# Antibody swaps against 50S ribosomal protein L21e

The target is 50S ribosomal protein L21e: MIGLSRLIKEYEVGEKVAIKIDPSVHKRRPHRRYQGKIGTIVEKRGRAYVVEISVGRRKVRKIICGREHIRGVS

The starting antibody Fv, numbered sequentially along each chain: VH: EVKLEESGGGLVQPGGSMKLSCAASGFPVSDYTFDWVRQSPEKGLEWVAEIKSKSKGGAIHYAESVKGRFTVSRDDSKSSVYLQMNSLRAEDTGIYYCSGGNFLYWGQGTLVTVSA VL: QVVLTQSPGIMSASPGEKVTITCSASSSVKEVYWFQQKPGTSPKLWIYSTSILRSGVPARFRGSGSGTSYSLTISRMEAEDAATYYCQQRDKSPITFGGGTKLEIK

Computed backbone of the complex, before any changes:
Amino acid sequence: MIGLSRLIKEYEVGEKVAIKIDPSVHKRRPHRRYQGKIGTIVEKRGRAYVVEISVGRRKVRKIICGREHIRGVS
Amino acid sequence: EVKLEESGGGLVQPGGSMKLSCAASGFPVSDYTFDWVRQSPEKGLEWVAEIKSKSKGGAIHYAESVKGRFTVSRDDSKSSVYLQMNSLRAEDTGIYYCSGGNFLYWGQGTLVTVSA
Amino acid sequence: QVVLTQSPGIMSASPGEKVTITCSASSSVKEVYWFQQKPGTSPKLWIYSTSILRSGVPARFRGSGSGTSYSLTISRMEAEDAATYYCQQRDKSPITFGGGTKLEIK
């Protein structure tokens, strides 16, 4: 179990992240079709992040996620 | 909409000093990593300096060619990032770009000419 | 530091031609980023993380590669694709750019 410090993690614009939906958090939850997708944070809006995700070879989507629904990718 | 605008470039003699500004609009500058990149016909694009976002610890890094002469800084109250350039040399001549969000956003650049 | 060598330095292509630009790293890196720059404008991030097209980039562009060998391919050249393209690595300090490839339309 990751400690309390993970719950307050902040991400920066330009960071590569993975969508990992937290089922206990409804606020700013992305659509389940994006679960496991890799994207890039392109903007921070208050407590939410705008993530640019590739949904196919020629399509990208911008989605809005709370921090609870994203994880860093190393 | 994120917008970046550089200013402060111009003509300066070797050994002189100059301070570049990068005004950001639409977001707190502490949320973004900023990089200064310069461009010349001889060297193309050359990374100069970086100030990391607050969430990444605010660390500052410099290219070896400018270390000790250039200082990057950030002022949240003015929504601006700065590059103080001292002991300027002819090889520092170029267009200086401010880039934010790990190179997602770029200003239009400001020309610095170091010539006697 | 990691030196990125782009090839060719300058090339011309006719509309509809396949274009391939290469970026060779002096040591292995995890990935590269590609930037497009047109005269009188700043560079634009074009391709993230070797192969992911930025929003608004035409599907005719493709990035690929690993280790020390990377490429940018345009399946069918269009006039609007004439620009200088730069690769960049951020895996190893310091951040470095390739020397650029100027792509011209015939």
């Amino acid at each position: 179990m990751i400690g309390l410090s993970r719950l307050i993690k902040e991400y920066e614009v330009g960071e590569k992240v993975a969508i990992k939906i937290d089922p206990s958090v409804h606020k700013r939850r992305p659509h389940r079709r994006y679960q496991g997708k890799i994207g890039t944070i392109v903007e921070k809006r208050g407590r939410a992040y705008v993530v640019e995700i590739s949904v196919g070879r020629r399509k990208v989507r911008k989605i809005i996620c709370g921090r609870e629904h994203i994880r860093g990718v190393s | 909409e994120v917008k970046l605008e550089e200013s402060g470039g111009g003509l300066v003699q070797p050994g002189g000093s100059m301070k570049l500004s990068c005004a950001a609009s639409g977001f707190p500058v502490s949320d973004y990593t900023f990089d200064w990149v310069r461009q010349s016909p001889e060297k193309g694009l050359e990374w100069v300096a970086e100030i990391k976002s607050k969430s990444k610890g605010g660390a500052i890094h410099y290219a070896e060619s400018v270390k000790g002469r250039f200082t990057v800084s950030r002022d949240d109250s003015k929504s601006s990032v700065y590059l103080q350039m001292n002991s300027l040399r002819a090889e520092d001549t170029g267009i200086y770009y401010c880039s934010g969000g790990n190179f997602l956003y770029w200003g239009q650049g400001t020309l610095v000419t170091v010539s006697a | 530091q990691v030196v990125l060598t782009q090839s060719p330095g300058i090339m011309s292509a006719s509309p509809g031609e396949k274009v391939t630009i290469t970026c060779s790293a002096s040591s292995s890196v995890k990935e590269v980023y590609w930037f497009q720059q047109k005269p009188g404008t700043s560079p634009k991030l074009w391709i993230y993380s070797t192969s992911i097209l930025r929003s608004g980039v035409p599907a005719r562009f493709r990035g690929s590669g690993s280790g020390t060998s990377y490429s940018l391919t345009i399946s069918r050249m269009e006039a609007e694709d004439a620009a200088t393209y730069y690769c960049q690595q951020r895996d190893k300090s310091p951040i470095t750019f390739g020397g650029g490839t100027k792509l011209e339309i015939k």

All structures and outcomes here are computed predictions that no measurement has verified.

## Heavy-chain Asp31→Gly

What impact does Asp31→Gly have on binding strength?

Prediction: Strength is essentially unaffected. This CDR-H1 position trades packing and a salt bridge with target Lys44 for a backbone hydrogen bond to target Val13, apparently an even exchange. The starting design remains the baseline.

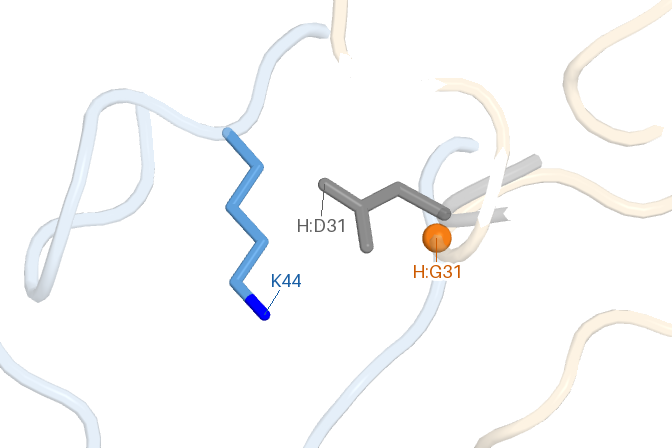
Heavy-chain Asp31→Gly beside target Lys44, with the old side chain gray, the new orange and target residues blue. Throughout, dashed lines are the polar contacts of just the one model drawn; only those that persist from model to model count as bonds in the text.

## Heavy-chain Asn102→Glu

Is the Asn102→Glu variant worse at binding than the baseline?

Prediction: Yes, worse, so the swap is dropped. In CDR-H3, asparagine hydrogen-bonds to target Glu12 and the Val13 backbone. Glutamate cannot be placed reliably, but repulsion from target Glu12 and Glu15 is a plausible cause.

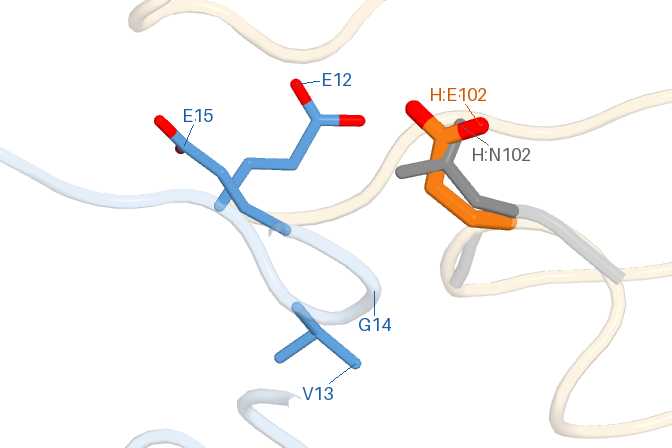
Heavy-chain Asn102→Glu with target Glu12, Val13, Gly14 and Glu15.

## Light-chain Tyr48→Trp

Does Tyr48→Trp favour binding or disfavour it?

Prediction: Neither, it seems, and tyrosine stays. This framework tyrosine rests on target Thr40 and hydrogen-bonds to Glu52. Tryptophan bonds to Thr40 instead and also covers Gly14. The light chain gains one salt bridge and loses another, so the changes may cancel.

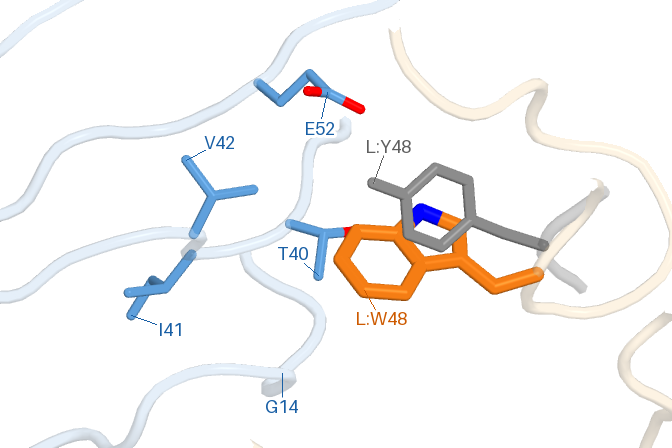
Light-chain Tyr48→Trp with target Gly14, Thr40 and Glu52.

## Light-chain Ser55→Lys

Compared with the baseline, does Ser55→Lys improve binding?

Prediction: No, binding is on a par, and serine stays. Lysine keeps this CDR-L2 position's backbone hydrogen bond to target Glu52 and extends to Val60 and Lys62. Lost heavy-chain contacts, including the salt bridge to target Lys44, may offset that packing.

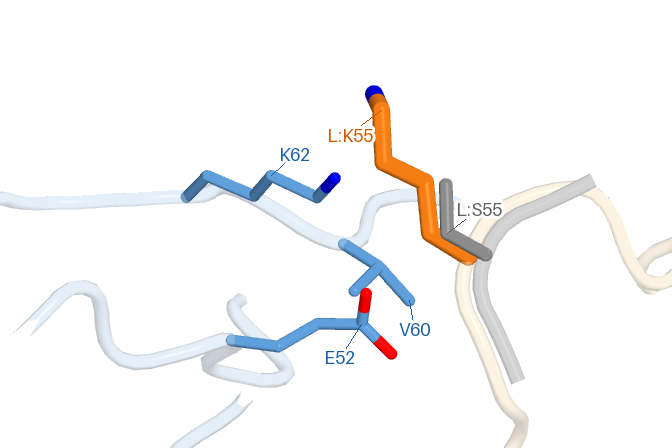
Light-chain Ser55→Lys with target Glu52, Val60 and Lys62.

## Heavy-chain Asp31→Phe

How does Asp31→Phe affect recognition of the target?

Prediction: Recognition improves, and the swap joins the baseline. Phenylalanine gives up the salt bridge but lies against target Glu10 and Lys44, and its backbone hydrogen-bonds to Val13. Heavy-chain Pro28 also meets Lys44. Glycine makes the same backbone bond without benefit, so the gain probably comes from covering the hydrocarbon stems of these charged side chains.

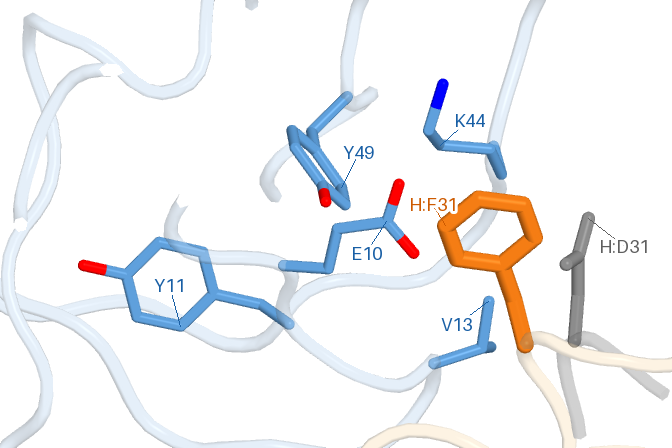
Heavy-chain Asp31→Phe with target Glu10, Val13 and Lys44.

## Light-chain Arg54→Tyr

What does Arg54→Tyr do to binding strength?

Prediction: Strength decreases, so arginine stays. This CDR-L2 arginine only grazes target Glu52 and Val60, and tyrosine only grazes Glu52. Such faint contacts explain little, though losing a positive charge near the glutamate may matter.

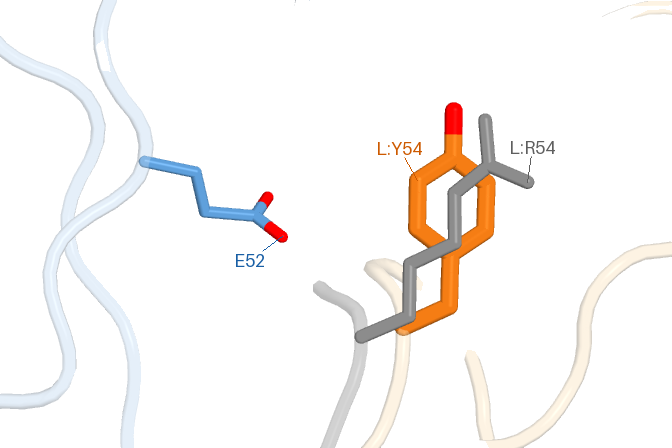
Light-chain Arg54→Tyr beside target Glu52.

## Heavy-chain Lys52→Arg

Does the Lys52→Arg variant bind worse than the baseline?

Prediction: No, they are comparable, and lysine stays. The CDR-H2 lysine has no lasting target contact, whereas arginine forms a salt bridge with target Glu12. That glutamate already has several polar partners, so another may add little.

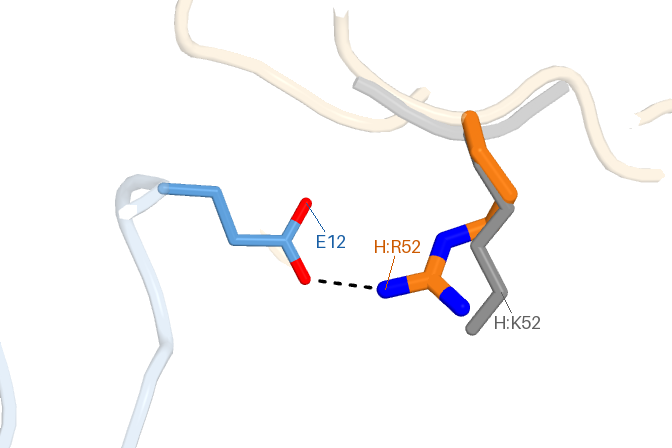
Heavy-chain Lys52→Arg beside target Glu12.

## Light-chain Ser49→Tyr/Ser55→Tyr

Is binding favoured or disfavoured by Ser49→Tyr/Ser55→Tyr?

Prediction: It is favoured, and both CDR-L2 swaps enter the baseline. Ser49 hardly reaches target Lys16, while Tyr49 leans on it and hydrogen-bonds to target Thr40. Tyr55 keeps the backbone bond to target Glu52 and spreads over Glu52, Val60 and Lys62. Light-chain Arg54 also gains a salt bridge to Glu52. The rings plausibly cover the target's strands better, but this trial cannot separate their contributions.

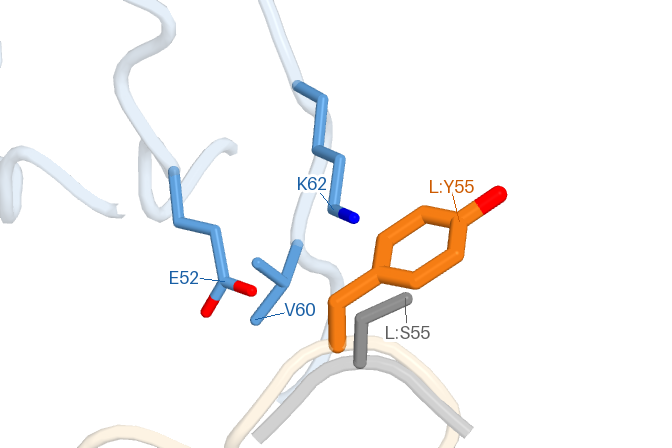
Light-chain Ser55→Tyr with target Glu52, Val60 and Lys62.

## Heavy-chain Tyr32→Trp/light-chain Tyr55→Asn

Does the Tyr32→Trp/Tyr55→Asn version bind better than the baseline?

Prediction: No, binding declines sharply, and both swaps are dropped. In CDR-H1, either ring sits against target Val13. Asn55 keeps the backbone bond and packing at target Glu52, and still meets Val60, but loses Lys62. Light-chain Arg54 loses its salt bridge, while heavy-chain Leu104 gains contact with target Gly14. Reduced light-chain coverage may be responsible, though the bulkier tryptophan could also contribute.

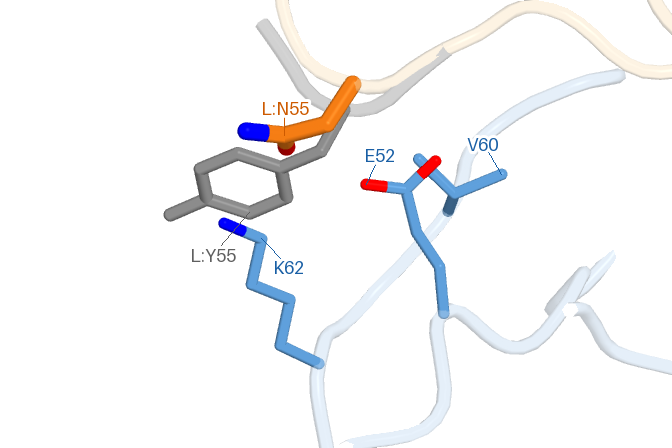
Light-chain Tyr55→Asn with target Glu52, Val60 and Lys62.

## Heavy-chain Asn102→Arg

What effect does Asn102→Arg have on target recognition?

Prediction: Recognition looks essentially the same, and asparagine stays. Arginine replaces the hydrogen bonds to target Glu12 and Val13 with packing and a salt bridge at Glu12, and still touches Gly14. This acidic patch seems to accept a positive charge more readily than a negative one.

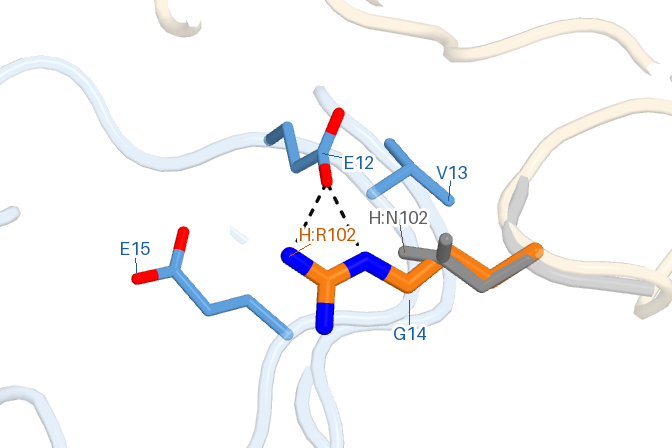
Heavy-chain Asn102→Arg with target Glu12, Val13, Gly14 and Glu15.

## Light-chain Ile52→Met

How does Ile52→Met affect binding strength?

Prediction: Strength increases, and the swap is carried forward. Both CDR-L2 side chains rest against target Ser54, so the contacts do not explain the gain. Flexible, unbranched methionine may simply fit the surface more closely.

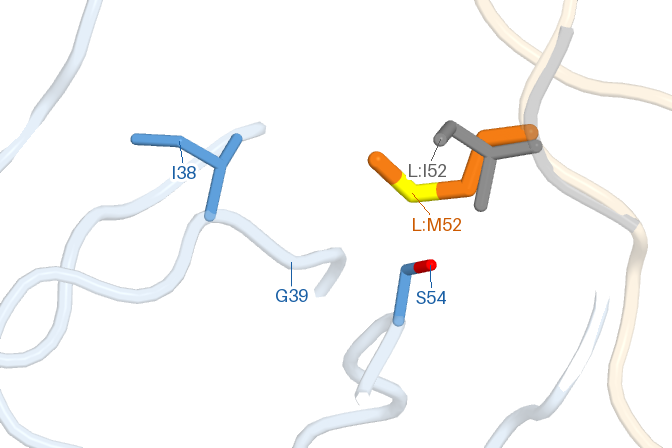
Light-chain Ile52→Met with target Ile38, Gly39 and Ser54.

## Light-chain Arg54→Lys

Is the Arg54→Lys variant a weaker binder than the baseline?

Prediction: No, they are comparable, and arginine stays. In this baseline, arginine only brushes target Glu52, whereas lysine lies against it in a salt bridge. Light-chain Tyr49 adds a hydrogen bond to the target's Gly39 backbone. Keeping the positive charge may matter more than its exact contacts.

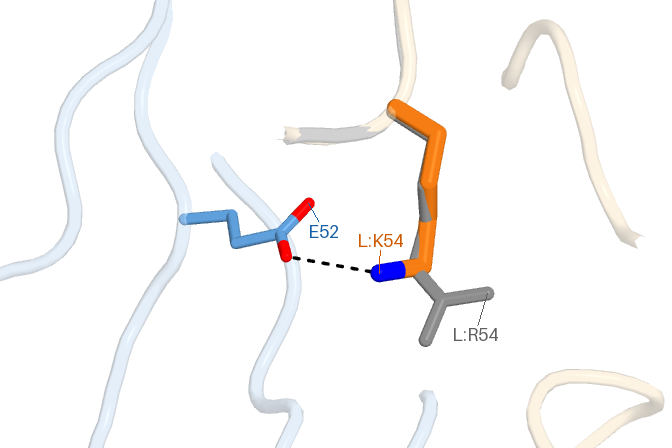
Light-chain Arg54→Lys beside target Glu52.

## Heavy-chain Thr33→Arg

Does Thr33→Arg help binding or hinder it?

Prediction: Neither, apparently, so the baseline holds. In CDR-H1, packing replaces threonine's hydrogen bond to target Glu12, and heavy-chain Asn102 loses its hydrogen bonds too. New ones involving backbone atoms, from heavy-chain Tyr32 to target Lys44 and heavy-chain Ser53 to Glu12, may compensate.

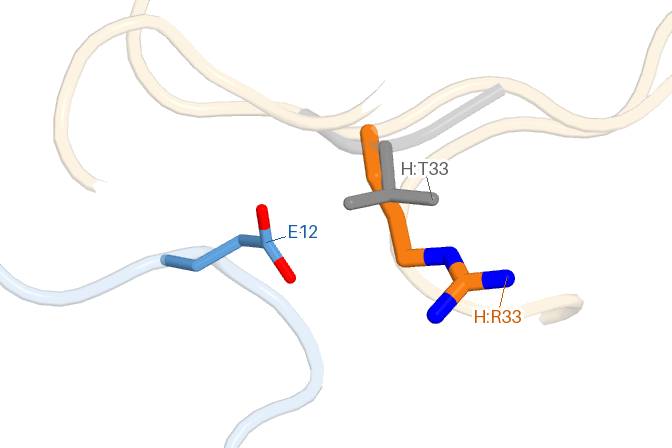
Heavy-chain Thr33→Arg beside target Glu12.

## Heavy-chain Phe31→Ile

Relative to the baseline, is binding improved by Phe31→Ile?

Prediction: No, it is on a par, and phenylalanine stays. Isoleucine preserves the contacts with target Glu10 and Lys44 and the backbone bond to Val13, against which it also rests. Hydrophobic bulk seems sufficient here, even without a ring.

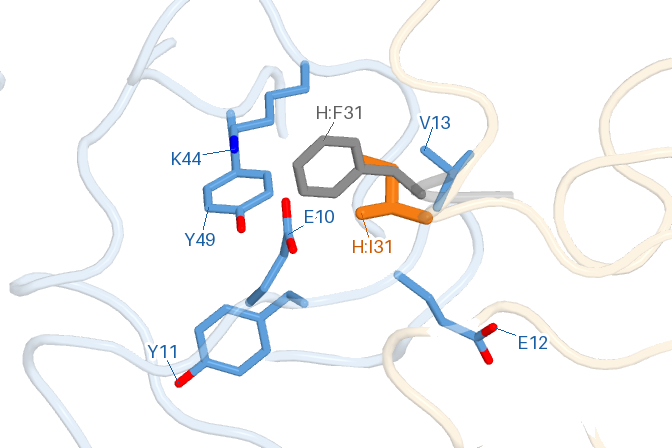
Heavy-chain Phe31→Ile with target Glu10, Val13 and Lys44.

## Heavy-chain Asn102→Ala

How well does the binder recognise the target after Asn102→Ala?

Prediction: About as well as before, and the baseline is unchanged. Alanine still touches target Gly14 but loses the hydrogen bonds to Glu12 and Val13. Those bonds appear dispensable, which supports charge as the reason for glutamate's earlier penalty.

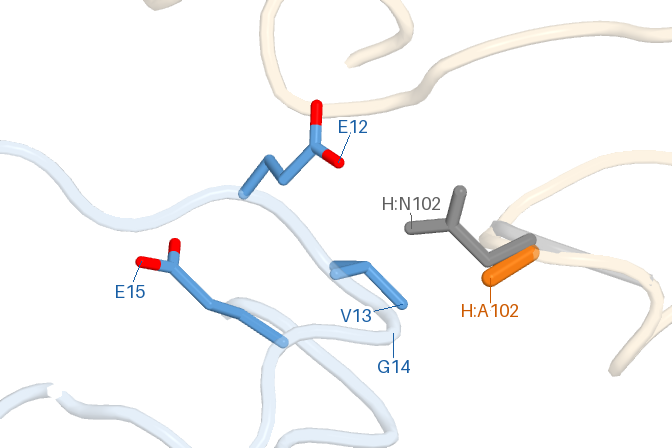
Heavy-chain Asn102→Ala with target Glu12, Val13, Gly14 and Glu15.

## Which design comes out best?

The overall best combines heavy-chain Asp31→Phe with light-chain Ser49→Tyr/Ile52→Met/Ser55→Tyr. Its interface is modelled with confidence, and it is predicted to bind far better than the starting design.

Its sequence: VH: EVKLEESGGGLVQPGGSMKLSCAASGFPVSFYTFDWVRQSPEKGLEWVAEIKSKSKGGAIHYAESVKGRFTVSRDDSKSSVYLQMNSLRAEDTGIYYCSGGNFLYWGQGTLVTVSA VL: QVVLTQSPGIMSASPGEKVTITCSASSSVKEVYWFQQKPGTSPKLWIYYTSMLRYGVPARFRGSGSGTSYSLTISRMEAEDAATYYCQQRDKSPITFGGGTKLEIK

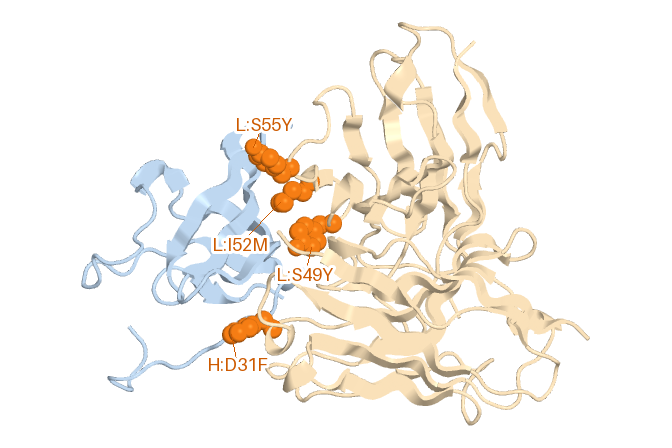
The final complex, with the target pale blue, the binder pale orange and side chains that differ from the start as orange spheres.

## What does this target want from a binder?

The predictions favour broad packing across a charged surface. Heavy-chain position 31 does best with a sizeable hydrophobic residue, phenylalanine or isoleucine, against target Glu10 and Lys44. In the light chain, the favoured pattern is methionine at 52 against target Ser54, a positive residue at 54 near target Glu52, and tyrosines at 49 and 55. Introduced only as a pair, these tyrosines reach target Lys16 and Thr40, and Glu52, Val60 and Lys62, respectively. Light-chain position 48 accepts tyrosine or tryptophan over target Thr40.

Heavy-chain Thr33, Ser53, Lys56 and Asn102 supply polar partners for target Glu12 and Glu15, while heavy-chain Tyr32 and Leu104 cover target Val13 and Val42. Extra salt bridges to Glu12 bring no clear predicted gain. The predictions argue against glutamate at heavy-chain 102, tyrosine at light-chain 54 and, most strongly, heavy-chain Trp32 combined with light-chain Asn55.